The target was anti-sigma F factor from Bacillales.

Target sequence: MKNKMQLQFTARSRNESFARVRVAAFVAQLDPTLDELTGNQTVVSEAVTNAIIHGYEENPDGMVYVSAAICDDGTVEITVRDEGKGIADIEEARQPSFTTKPELERAGMGFTIMENFMDDVEIQSQQESGTIIRLKKHLALKNALCN

Starting antibody Fv, numbered sequentially along each chain: VH: QVQLQQSGPGLVKPSGTLSLTCAVSGASISSYAFWSWVRQSPGRGLEWIGGIRYTGATLYSPSLKSRVTMSVDQPKNQFSLHLTSVTAADTAVYYCARYQGDEHYWGQGTLVTVSS VL: DIQLTQSPSSLSVSVGDRVTITCRASQANEFYLAWYQQKPGKAPKLLLYAADTLQSGVPSRFSGSGSGTDFTLTISSLQPEDFATYYCQHLFGPHFFGGGTKVEIK

Predicted complex (target, then binder):
Amino acid sequence: MKNKMQLQFTARSRNESFARVRVAAFVAQLDPTLDELTGNQTVVSEAVTNAIIHGYEENPDGMVYVSAAICDDGTVEITVRDEGKGIADIEEARQPSFTTKPELERAGMGFTIMENFMDDVEIQSQQESGTIIRLKKHLALKNALCN
Amino acid sequence: QVQLQQSGPGLVKPSGTLSLTCAVSGASISSYAFWSWVRQSPGRGLEWIGGIRYTGATLYSPSLKSRVTMSVDQPKNQFSLHLTSVTAADTAVYYCARYQGDEHYWGQGTLVTVSS
Amino acid sequence: DIQLTQSPSSLSVSVGDRVTITCRASQANEFYLAWYQQKPGKAPKLLLYAADTLQSGVPSRFSGSGSGTDFTLTISSLQPEDFATYYCQHLFGPHFFGGGTKVEIK
């Protein structure tokens, strides 16, 4: 049986930390290692920041949707979705320094960081429909079947 | 409360240009919504035409893309549709709409007839 | 591009009947699947968003579900005010509508 949560909030920068903390508390039910939990917080931060900054271009009335599912077998699935401008070239956007805001010198969309911490990163994006980032990780846990 | 009020001529000659405007109240056109146009031929289903963001970014239906343009007038809090080279097949009720998440608001509809 | 096939095109039903309307897509994302009700001379009204999320103010007799390519709108016990035309729409990429389902009194 999957345990699930869902959040939605406006694209305000303060809501990044809210989302990061709420998802981390949810995943903590699987008793992850500190490194696993820190990695989870990092990828949620990057994915939500992408929605706020690159999806909505800092327009704070855009909506960000976050969901997470956990299973007793150690599977963690996280989805971050926006309804913003989308990504025209997903392959280019995966490069570590890529950004849709060239005046910013921060790391790009953080997809390389997400791929480093997660077992699977799937991105769906359409121009002016938005972007969905799906993240999957298997934690190092004793096995139980997901019902 | 968001309201969409349409205006524009209800009769257009063949090969002419259909032009409609949607005035927005209760929300800013510069909000991050998708400002859309949809039409419905008499007795038929809904057909999506396209939409525009306040930034000027557009997305058009592939079947209409060559004849359609849209614009935003931020000072007037309005957005507009232009459809060129019209024929009788373009006779329809035209709706403007605002999409953002679960917030879907529709204009009142404007019957536009393409006739000599 | 996503193609939406909506069925049936019409239903002749009685008050109290369970109504099921299907929307089939070659490739769909459930987060962007919406259902609308439209009465003659009126703009469409949103019933469900994200395949199964009921819009505020919509009666609980309306429900939605979906898997991969198949999505359904269900009215558990049809009421007199539910006679209308129903449309699905996919809002990812081109915002295509289904062909519509007219629900008529028997």
């Amino acid at each position: 049986m999957k345990n699930k949560m869902q959040l939605q909030f406006t694209a305000r920068s303060r809501n990044e930390s809210f989302a990061r903390v709420r998802v981390a508390a949810f995943v903590a039910q699987l008793d992850p290692t500190l490194d696993e939990l820190t990695g989870n917080q990092t990828v949620v931060s990057e994915a939500v920041t992408n929605a706020i900054i690159h999806g909505y271009e800092e327009n704070p009335d855009g909506m960000v949707y976050v969901s997470a599912a956990i299973c007793d077998d150690g599977t963690v699935e996280i989805t971050v979705r926006d309804e913003g401008k989308g990504i025209a070239d997903i392959e280019e956007a995966r490069q570590p320094s890529f950004t849709t805001k060239p005046e910013l010198e921060r790391a790009g969309m953080g997809f390389t960081i997400m791929e480093n911490f997660m077992d699977d990163v799937e991105i769906q994006s359409q121009q002016e429909s938005g972007t969905i980032i799906r993240l999957k990780k298997h934690l190092a846990l004793k096995n139980a079947l997901c019902n | 409360q968001v309201q969409l009020q349409q205006s524009g001529p209800g009769l257009v000659k063949p090969s002419g240009t259909l032009s409609l405007t949607c005035a927005v109240s209760g929300a800013s056109i510069s909000s991050y919504a998708f400002w859309s146009w949809v039409r419905q031929s008499p007795g038929r289903g809904l057909e999506w035409i396209g939409g525009i963001r306040y930034t000027g970014a557009t997305l058009y239906s592939p079947s209409l893309k060559s004849r359609v343009t849209m614009s935003v007038d931020q000072p007037k809090n309005q957005f507009s549709l232009h459809l060129t080279s019209v024929t009788a097949a373009d006779t329809a009720v035209y709706y403007c709409a605002r999409y953002q998440g679960d917030e879907h608001y529709w204009g009142q509809g404007t019957l536009v007839t393409v006739s000599s | 591009d996503i193609q939406l096939t909506q069925s049936p095109s019409s239903l002749s039903v009685s008050v109290g009947d369970r109504v099921t309307i299907t929307c089939r897509a070659s490739q769909a994302n459930e987060f962007y699947l919406a259902w609308y009700q439209q009465k003659p001379g009126k703009a469409p009204k949103l019933l469900l968003y994200a395949a199964d999320t009921l819009q505020s103010g919509v009666p609980s007799r309306f429900s939605g579900s979906g898997s991969g390519t198949d999505f359904t709108l269900t009215i558990s016990s049809l009421q007199p005010e539910d006679f209308a035309t129903y449309y699905c729409q996919h809002l990812f990429g081109p915002h295509f509508f289904g062909g519509g389902t007219k629900v008529e009194i028997k």

All structures and binding effects described here were computed, and none was measured.

## Variant 1

Heavy-chain L59Y + light-chain F92H was predicted to bind much more weakly than the starting design. Light-chain Phe92, in CDR-L3, had rested against the target's Gln124, Ser125, Gln126 and Ser129, while heavy-chain Leu59, in CDR-H2, only grazed the site. The variant could not be placed reliably. A smaller, more polar histidine may have covered that surface poorly, or the tyrosine may have crowded the interface's edge.

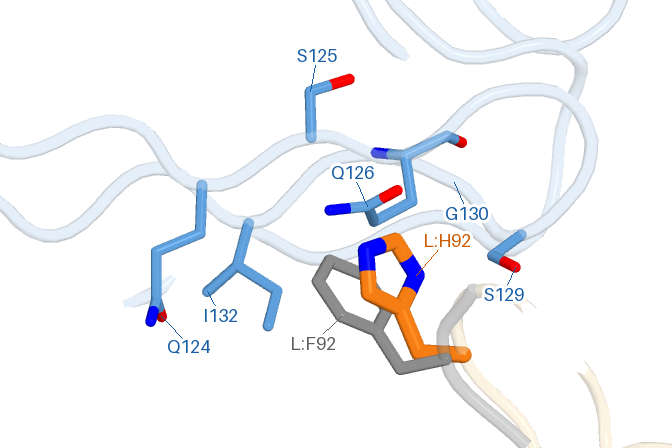
Light-chain F92H is overlaid on the earlier pose near target Gln124, Gln126 and Ser129, with the old side chain gray, the new one orange and target residues blue. Throughout, dashed lines are the polar contacts of just the one model drawn; the discussion ignores those that don't recur across predictions.

## Variant 2

Much weaker binding was also predicted for heavy-chain A57N + L59Y with light-chain N29A + Y49F. Heavy-chain Ala57 had touched the target's Glu128, and light-chain Asn29 had hydrogen-bonded to its Gln124, a bond an alanine side chain cannot make. Light-chain Tyr49, in the framework, had no lasting contact. No dependable complex emerged, and the recurrence of L59Y made it a suspect without isolating it.

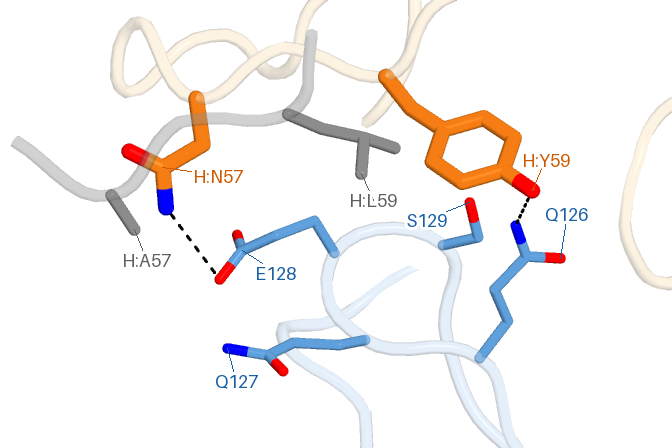
Heavy-chain L59Y + A57N is shown beside target Gln127, Glu128 and Ser129.

## Variant 3

Heavy-chain S31E with light-chain F31W + Y32A + G93D was predicted to bind far more weakly than the start. In CDR-L1, Phe31 and Tyr32 had covered the target's strand residues Arg81 and Ile132, and light-chain Gly93 had made a backbone hydrogen bond to target Ser129. The variant's position was uncertain. Alanine removed a ring from that patch, and the new heavy-chain glutamate may have been repelled by the target's nearby Asp61.

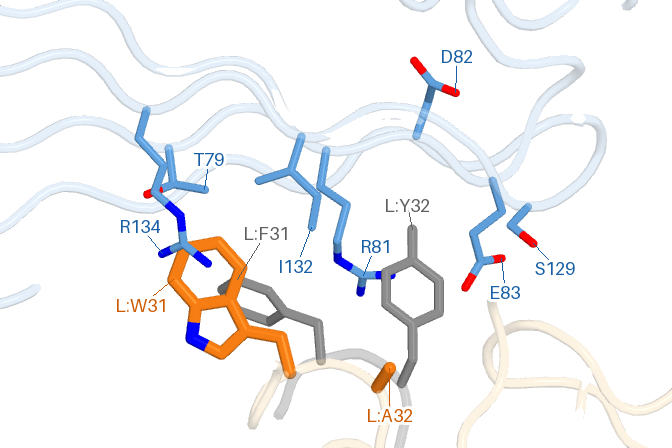
Light-chain F31W + Y32A is superimposed on the earlier pose near target Thr79, Arg81 and Ile132.

## Variant 4

With heavy-chain S30K and light-chain F31N + Y32F + H95N, predicted binding was weaker than at the start. Light-chain Asn31 made a backbone hydrogen bond to target Arg81 but gave up the ring's packing against Thr79, Arg81 and Ile132. Light-chain Phe32 stayed against Arg81 and Ile132, losing the tyrosine's hydrogen bonds to the target backbone at Asp82 and Ser129. The other edits removed only glancing contacts, so thinner coverage of the strands was a plausible cause.

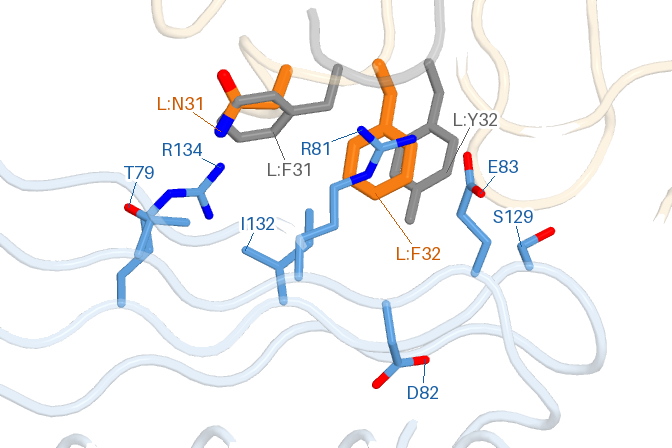
Light-chain Y32F + F31N is shown with target Thr79, Arg81 and Ile132.

## Variant 5

Heavy-chain F34P + light-chain Y32W was predicted to bind much more weakly than the start. Heavy-chain Phe34 had leaned on target Glu128, and light-chain Tyr32 on Arg81 and Ile132. With no trustworthy binding geometry, the cause stayed open: proline could have distorted CDR-H1, or tryptophan could have been too large for the tyrosine's space.

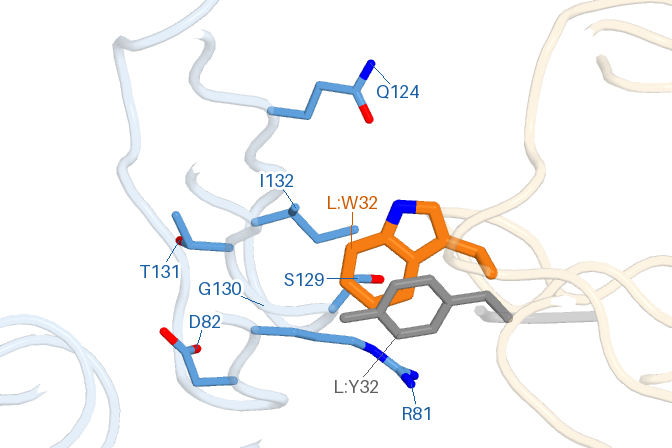
Light-chain Y32W is shown near target Arg81, Ser129 and Ile132.

## Variant 6

For heavy-chain F34Y + T58A with light-chain F31Y + Y32F, the prediction was far weaker binding than the start. The edits kept the rings facing target Glu128, Arg81 and Ile132, only adding or removing hydroxyls, and heavy-chain Thr58 had merely skimmed the target. Even so, the complex could not be modelled with confidence, which the earlier contacts did not explain.

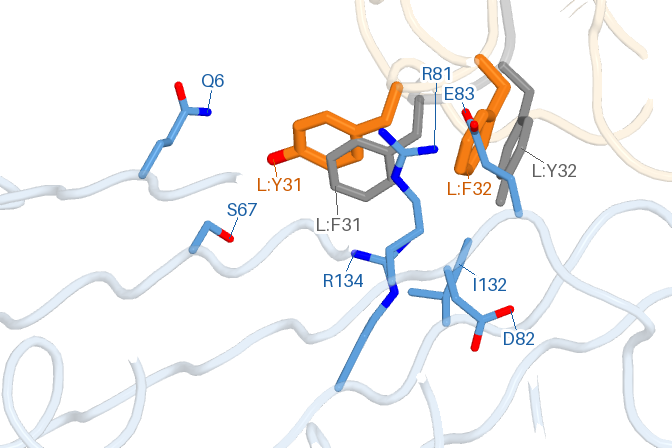
Light-chain F31Y + Y32F is laid over the earlier pose near target Arg81, Ile132 and Arg134.

## Variant 7

Heavy-chain S30T + Y32L with light-chain F92D + G93S was predicted to bind much more weakly than the start. Heavy-chain Tyr32, in CDR-H1, had nestled among the target's Tyr56, Asn59 and Gly84 and hydrogen-bonded to its Lys85 backbone. Leucine lacks both the flat face and the hydroxyl for that role, while aspartate removed the CDR-L3 ring from the target's Gln124 strand. Either loss might explain why no reliable placement was found.

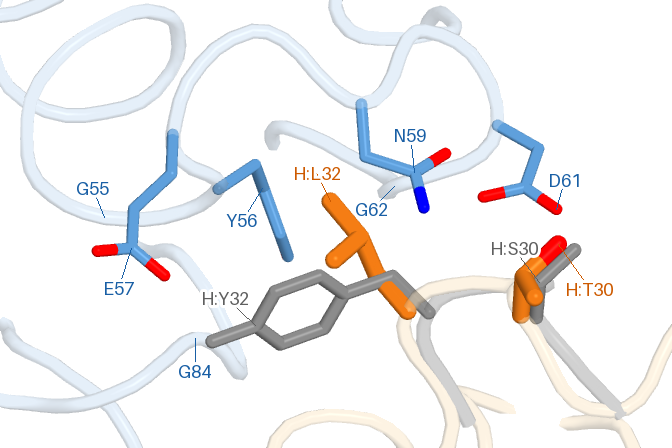
Heavy-chain Y32L + S30T is overlaid on the earlier pose near target Tyr56, Asn59 and Gly84.

## Variant 8

Binding was predicted to be weaker than the start for heavy-chain F34L + Q100I with light-chain F31Y + Y32F. Light-chain Tyr31 kept the old packing and also reached target Arg134, while Phe32 again lacked the tyrosine's hydrogen bonds. On the heavy chain, Leu34 scarcely reached target Glu128, and Ile100 in CDR-H3 lost the glutamine's hydrogen bond to the target's Asp61 backbone. These losses may have outweighed the wider light-chain contact.

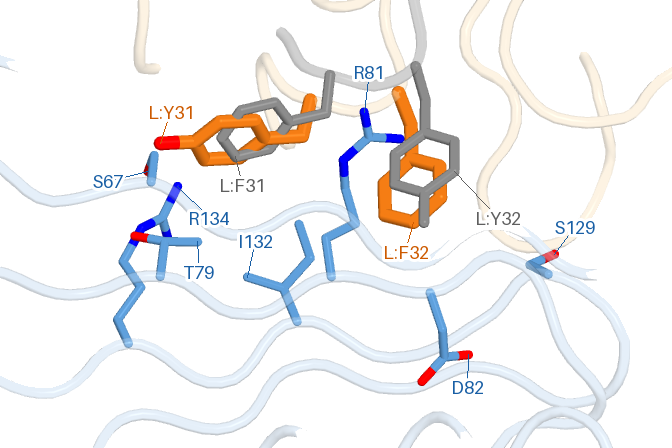
Light-chain F31Y + Y32F is shown against target Thr79, Arg81, Ile132 and Arg134.

## Variant 9

Heavy-chain A57R + light-chain Y32F was predicted to bind more tightly than the start. Where alanine had simply touched target Glu128, Arg57 formed salt bridges with Glu57 and Glu128 and lay along Lys85. Light-chain Phe32 traded its predecessor's hydrogen bonds for contact with target Glu83, and heavy-chain Tyr32 switched its hydrogen bond from target Lys85 to Glu57. A long cation spanning acidic loops was the likelier source of the gain, though neither edit was tested alone. Both were carried forward.

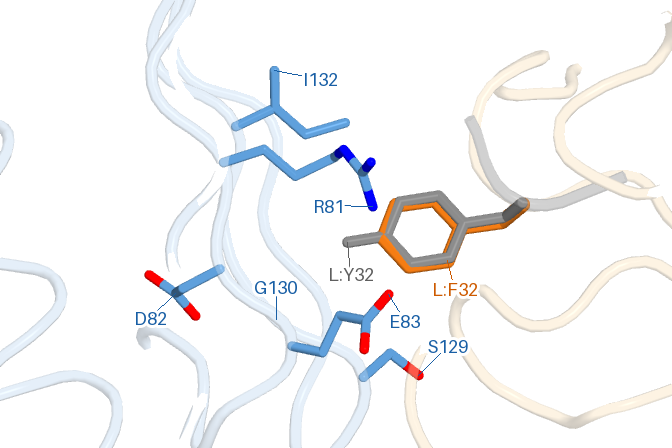
Light-chain Y32F is shown with target Arg81, Glu83 and Ile132.

## Variant 10

Against variant 9, now the best design so far, heavy-chain R53K + L59I was predicted to bind more weakly. In CDR-H2, Lys53 kept the arginine's salt bridge to target Glu128 and its hydrogen bonds to the backbone of Glu83, Gly84 and Glu128, while Ile59 gained contact with Glu128. Heavy-chain Tyr32 lost its backbone bond to target Asp61. The edited residues' own contacts did not account for the decline.

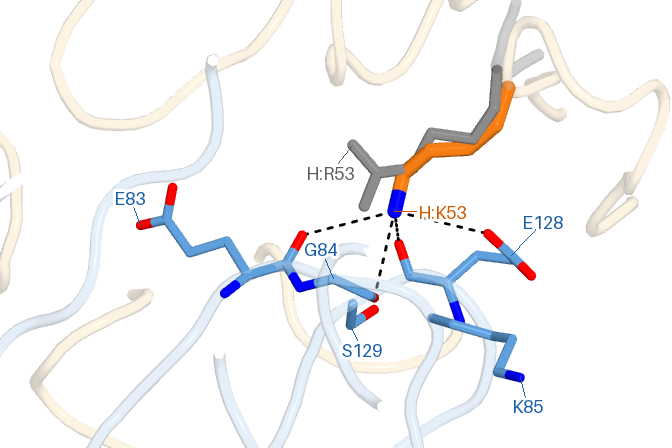
Heavy-chain R53K is shown among target Glu83, Gly84 and Glu128.

## Variant 11

Heavy-chain Y32I + R53Y + Y54F + T55Y was predicted to bind far more weakly than the best design so far. The edits removed the ring lying against target Tyr56, the charge paired with Glu128 and the hydroxyl of heavy-chain Tyr54, which had hydrogen-bonded to target Asn59. The variant had no well-defined position, probably because so much was lost together.

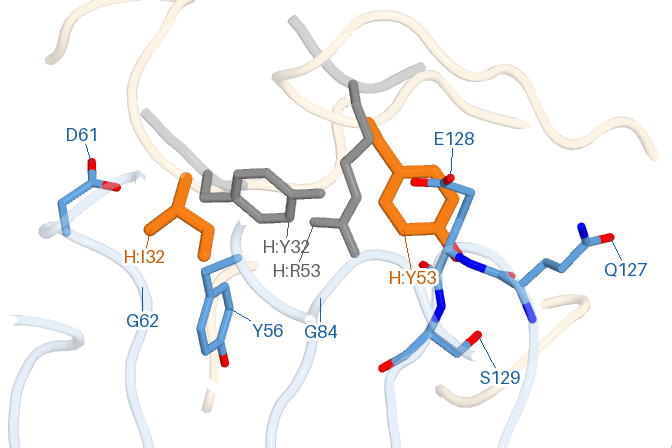
Heavy-chain Y32I + R53Y is superimposed on the earlier pose near target Tyr56, Gly84 and Glu128.

## Variant 12

Tighter binding than the best design so far was predicted for heavy-chain Y32W + Q100R. Trp32 spread further, over target Asp61, Gly62 and Lys85, and hydrogen-bonded to the Glu83 backbone instead of Glu57. Arg100 kept the glutamine's bond to the target's Asp61 backbone and added a salt bridge to that residue. Broader packing and charge pairing may both have helped, despite some contacts lost by heavy-chain Arg53 and light-chain Phe31. Both edits were kept.

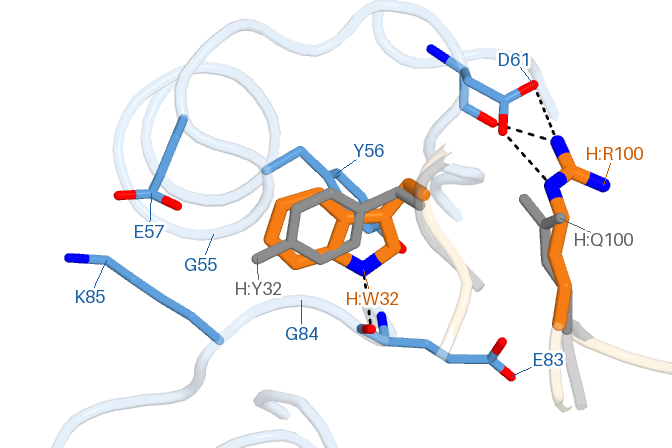
Heavy-chain Y32W + Q100R is shown with target Tyr56, Asp61, Glu83 and Gly84.

## Variant 13

Heavy-chain W32Y + D102N with light-chain T53D + L91F was predicted to bind more tightly than variant 12, the best design so far. The restored heavy-chain Tyr32 hydrogen-bonded to target Glu57 and the Gly55 backbone, and heavy-chain Arg53 regained its contacts with target Gly84 and Glu128. Heavy-chain Asn102 only brushed the target, although removing a negative charge may have suited this acidic site. Light-chain Asp53 made no lasting contact, and Phe91 lost the leucine's backbone bond to target Ser129. No edit could be credited individually, and all were carried forward.

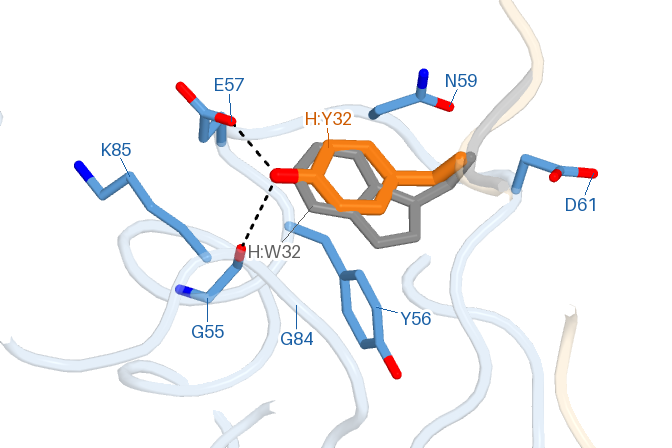
Heavy-chain W32Y is shown beside target Gly55, Tyr56, Glu57 and Asn59.

## Variant 14

Heavy-chain R57S + R100Q was predicted to bind more weakly than variant 13, now the best design so far. Ser57 still hydrogen-bonded to target Glu128, and Gln100 to the Asp61 backbone, but the arginines' salt bridges to Glu57, Glu128 and Asp61 were gone, along with their packing. This suggested that positive charge and reach mattered at one or both positions.

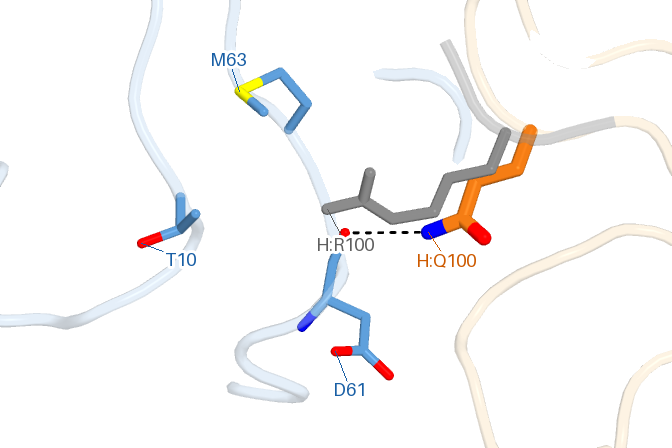
Heavy-chain R100Q is shown near target Asp61 and Met63.

## Variant 15

Predicted binding fell below the best design so far with heavy-chain S31T + G101V. Thr31 made firmer contact with target Asp61, and Val101 kept the glycine's backbone bond to target Glu83 while also pressing against it. However, heavy-chain Arg100 lost packing with target Asp61, light-chain Phe31 with Thr79, and light-chain Phe32 with Arg81. The added bulk may have nudged these residues out of place.

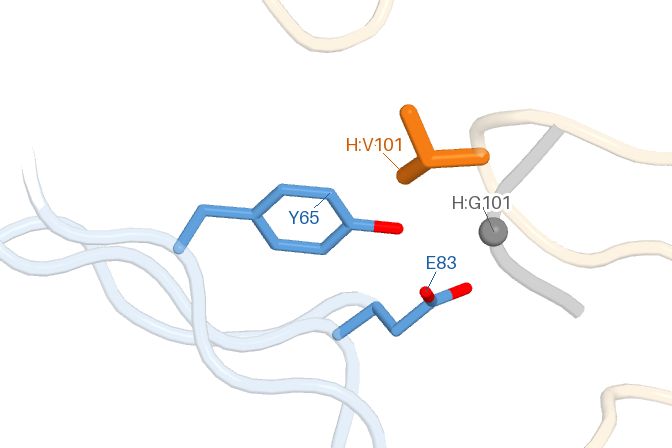
Heavy-chain G101V is shown with target Tyr65 and Glu83.

## Variant 16

Heavy-chain Y32R + R57L with light-chain F31D + F92R was predicted to bind much more weakly than the best design so far. Charged side chains replaced the rings that had met target Tyr56, Ile132 and the Gln124 strand, while leucine could not pair with Glu57 or Glu128. No credible complex resulted, plausibly because contacts were disrupted across the whole site.

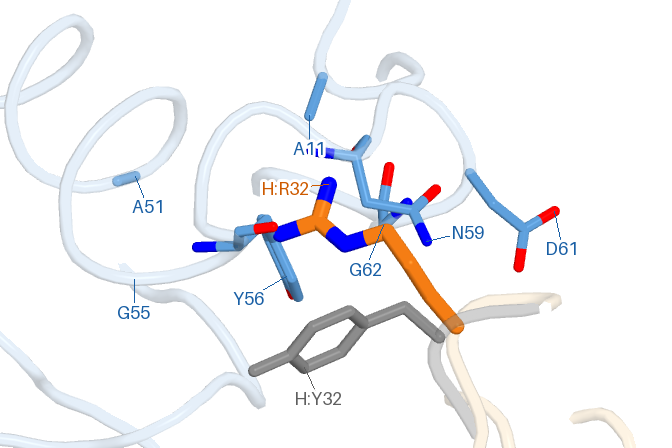
Heavy-chain Y32R is laid over the earlier pose near target Gly55, Tyr56 and Asn59.

## Variant 17

For heavy-chain S31K + light-chain G93S, predicted binding was far weaker than for the best design so far. Heavy-chain Lys31 gained a salt bridge to target Asp61, and light-chain Ser93 kept the backbone bond to target Ser129 while touching Gln126. Heavy-chain Tyr32 exchanged its bond to target Glu57 for one to the Lys85 backbone. These contacts did not explain so large a drop. Every variant replacing light-chain Gly93 fared badly, so CDR-L3 may need glycine's flexibility, though that edit was never isolated.

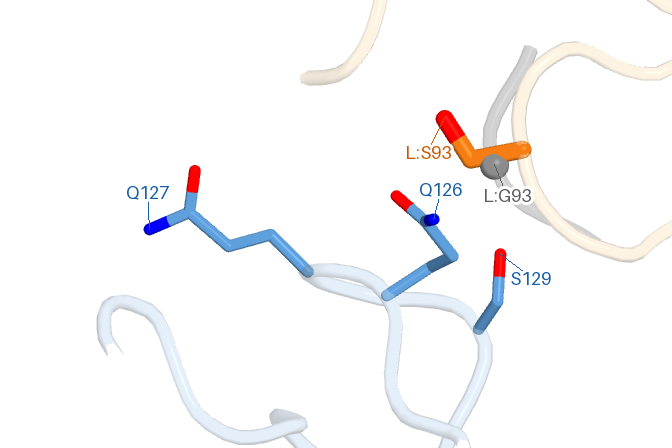
Light-chain G93S is shown near target Gln126, Gln127 and Ser129.

## Final design

Variant 13 was the best overall, with a confidently modelled interface and much tighter predicted binding than the start. It carried heavy-chain A57R + Q100R + D102N and light-chain Y32F + T53D + L91F.

Final sequence: VH: QVQLQQSGPGLVKPSGTLSLTCAVSGASISSYAFWSWVRQSPGRGLEWIGGIRYTGRTLYSPSLKSRVTMSVDQPKNQFSLHLTSVTAADTAVYYCARYRGNEHYWGQGTLVTVSS VL: DIQLTQSPSSLSVSVGDRVTITCRASQANEFFLAWYQQKPGKAPKLLLYAADDLQSGVPSRFSGSGSGTDFTLTISSLQPEDFATYYCQHFFGPHFFGGGTKVEIK

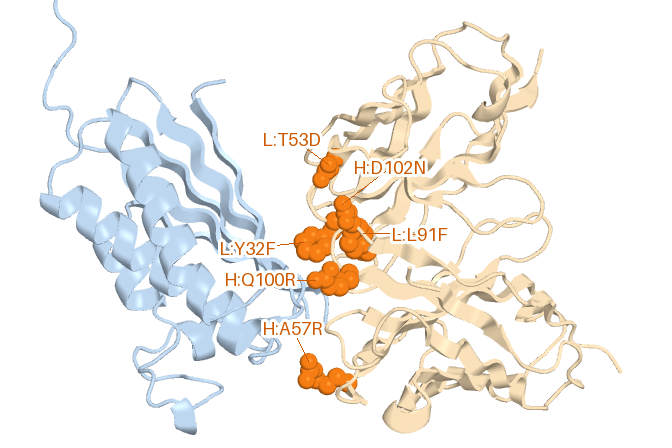
The whole final complex is shown with the target pale blue, the binder pale orange and side chains differing from the start as orange spheres.

## What the target wants from a binder

The predictions favored long, positive side chains facing the target's acidic loops: heavy-chain Arg53 at Glu128, Arg57 between Glu57 and Glu128, and Arg100 at Asp61. They also favored an aromatic residue at heavy-chain 32, against target Tyr56, Asn59 and Gly84. Tyrosine and tryptophan both served there, whereas variants with leucine, isoleucine or arginine fared much worse.

Elsewhere, the favored design used phenylalanines: light-chain 31 and 32 over target Arg81 and Ile132, light-chain 92 along the Gln124 strand, and heavy-chain 34 against Glu128. Glycines at heavy-chain 101 and light-chain 93 supplied backbone hydrogen bonds to target Glu83 and Ser129.

The predictions argued against stripping those rings, neutralizing the arginines or enlarging the glycines, and an extra salt bridge did not guarantee a gain. Because every variant combined edits, these preferences remained inferences about individual positions.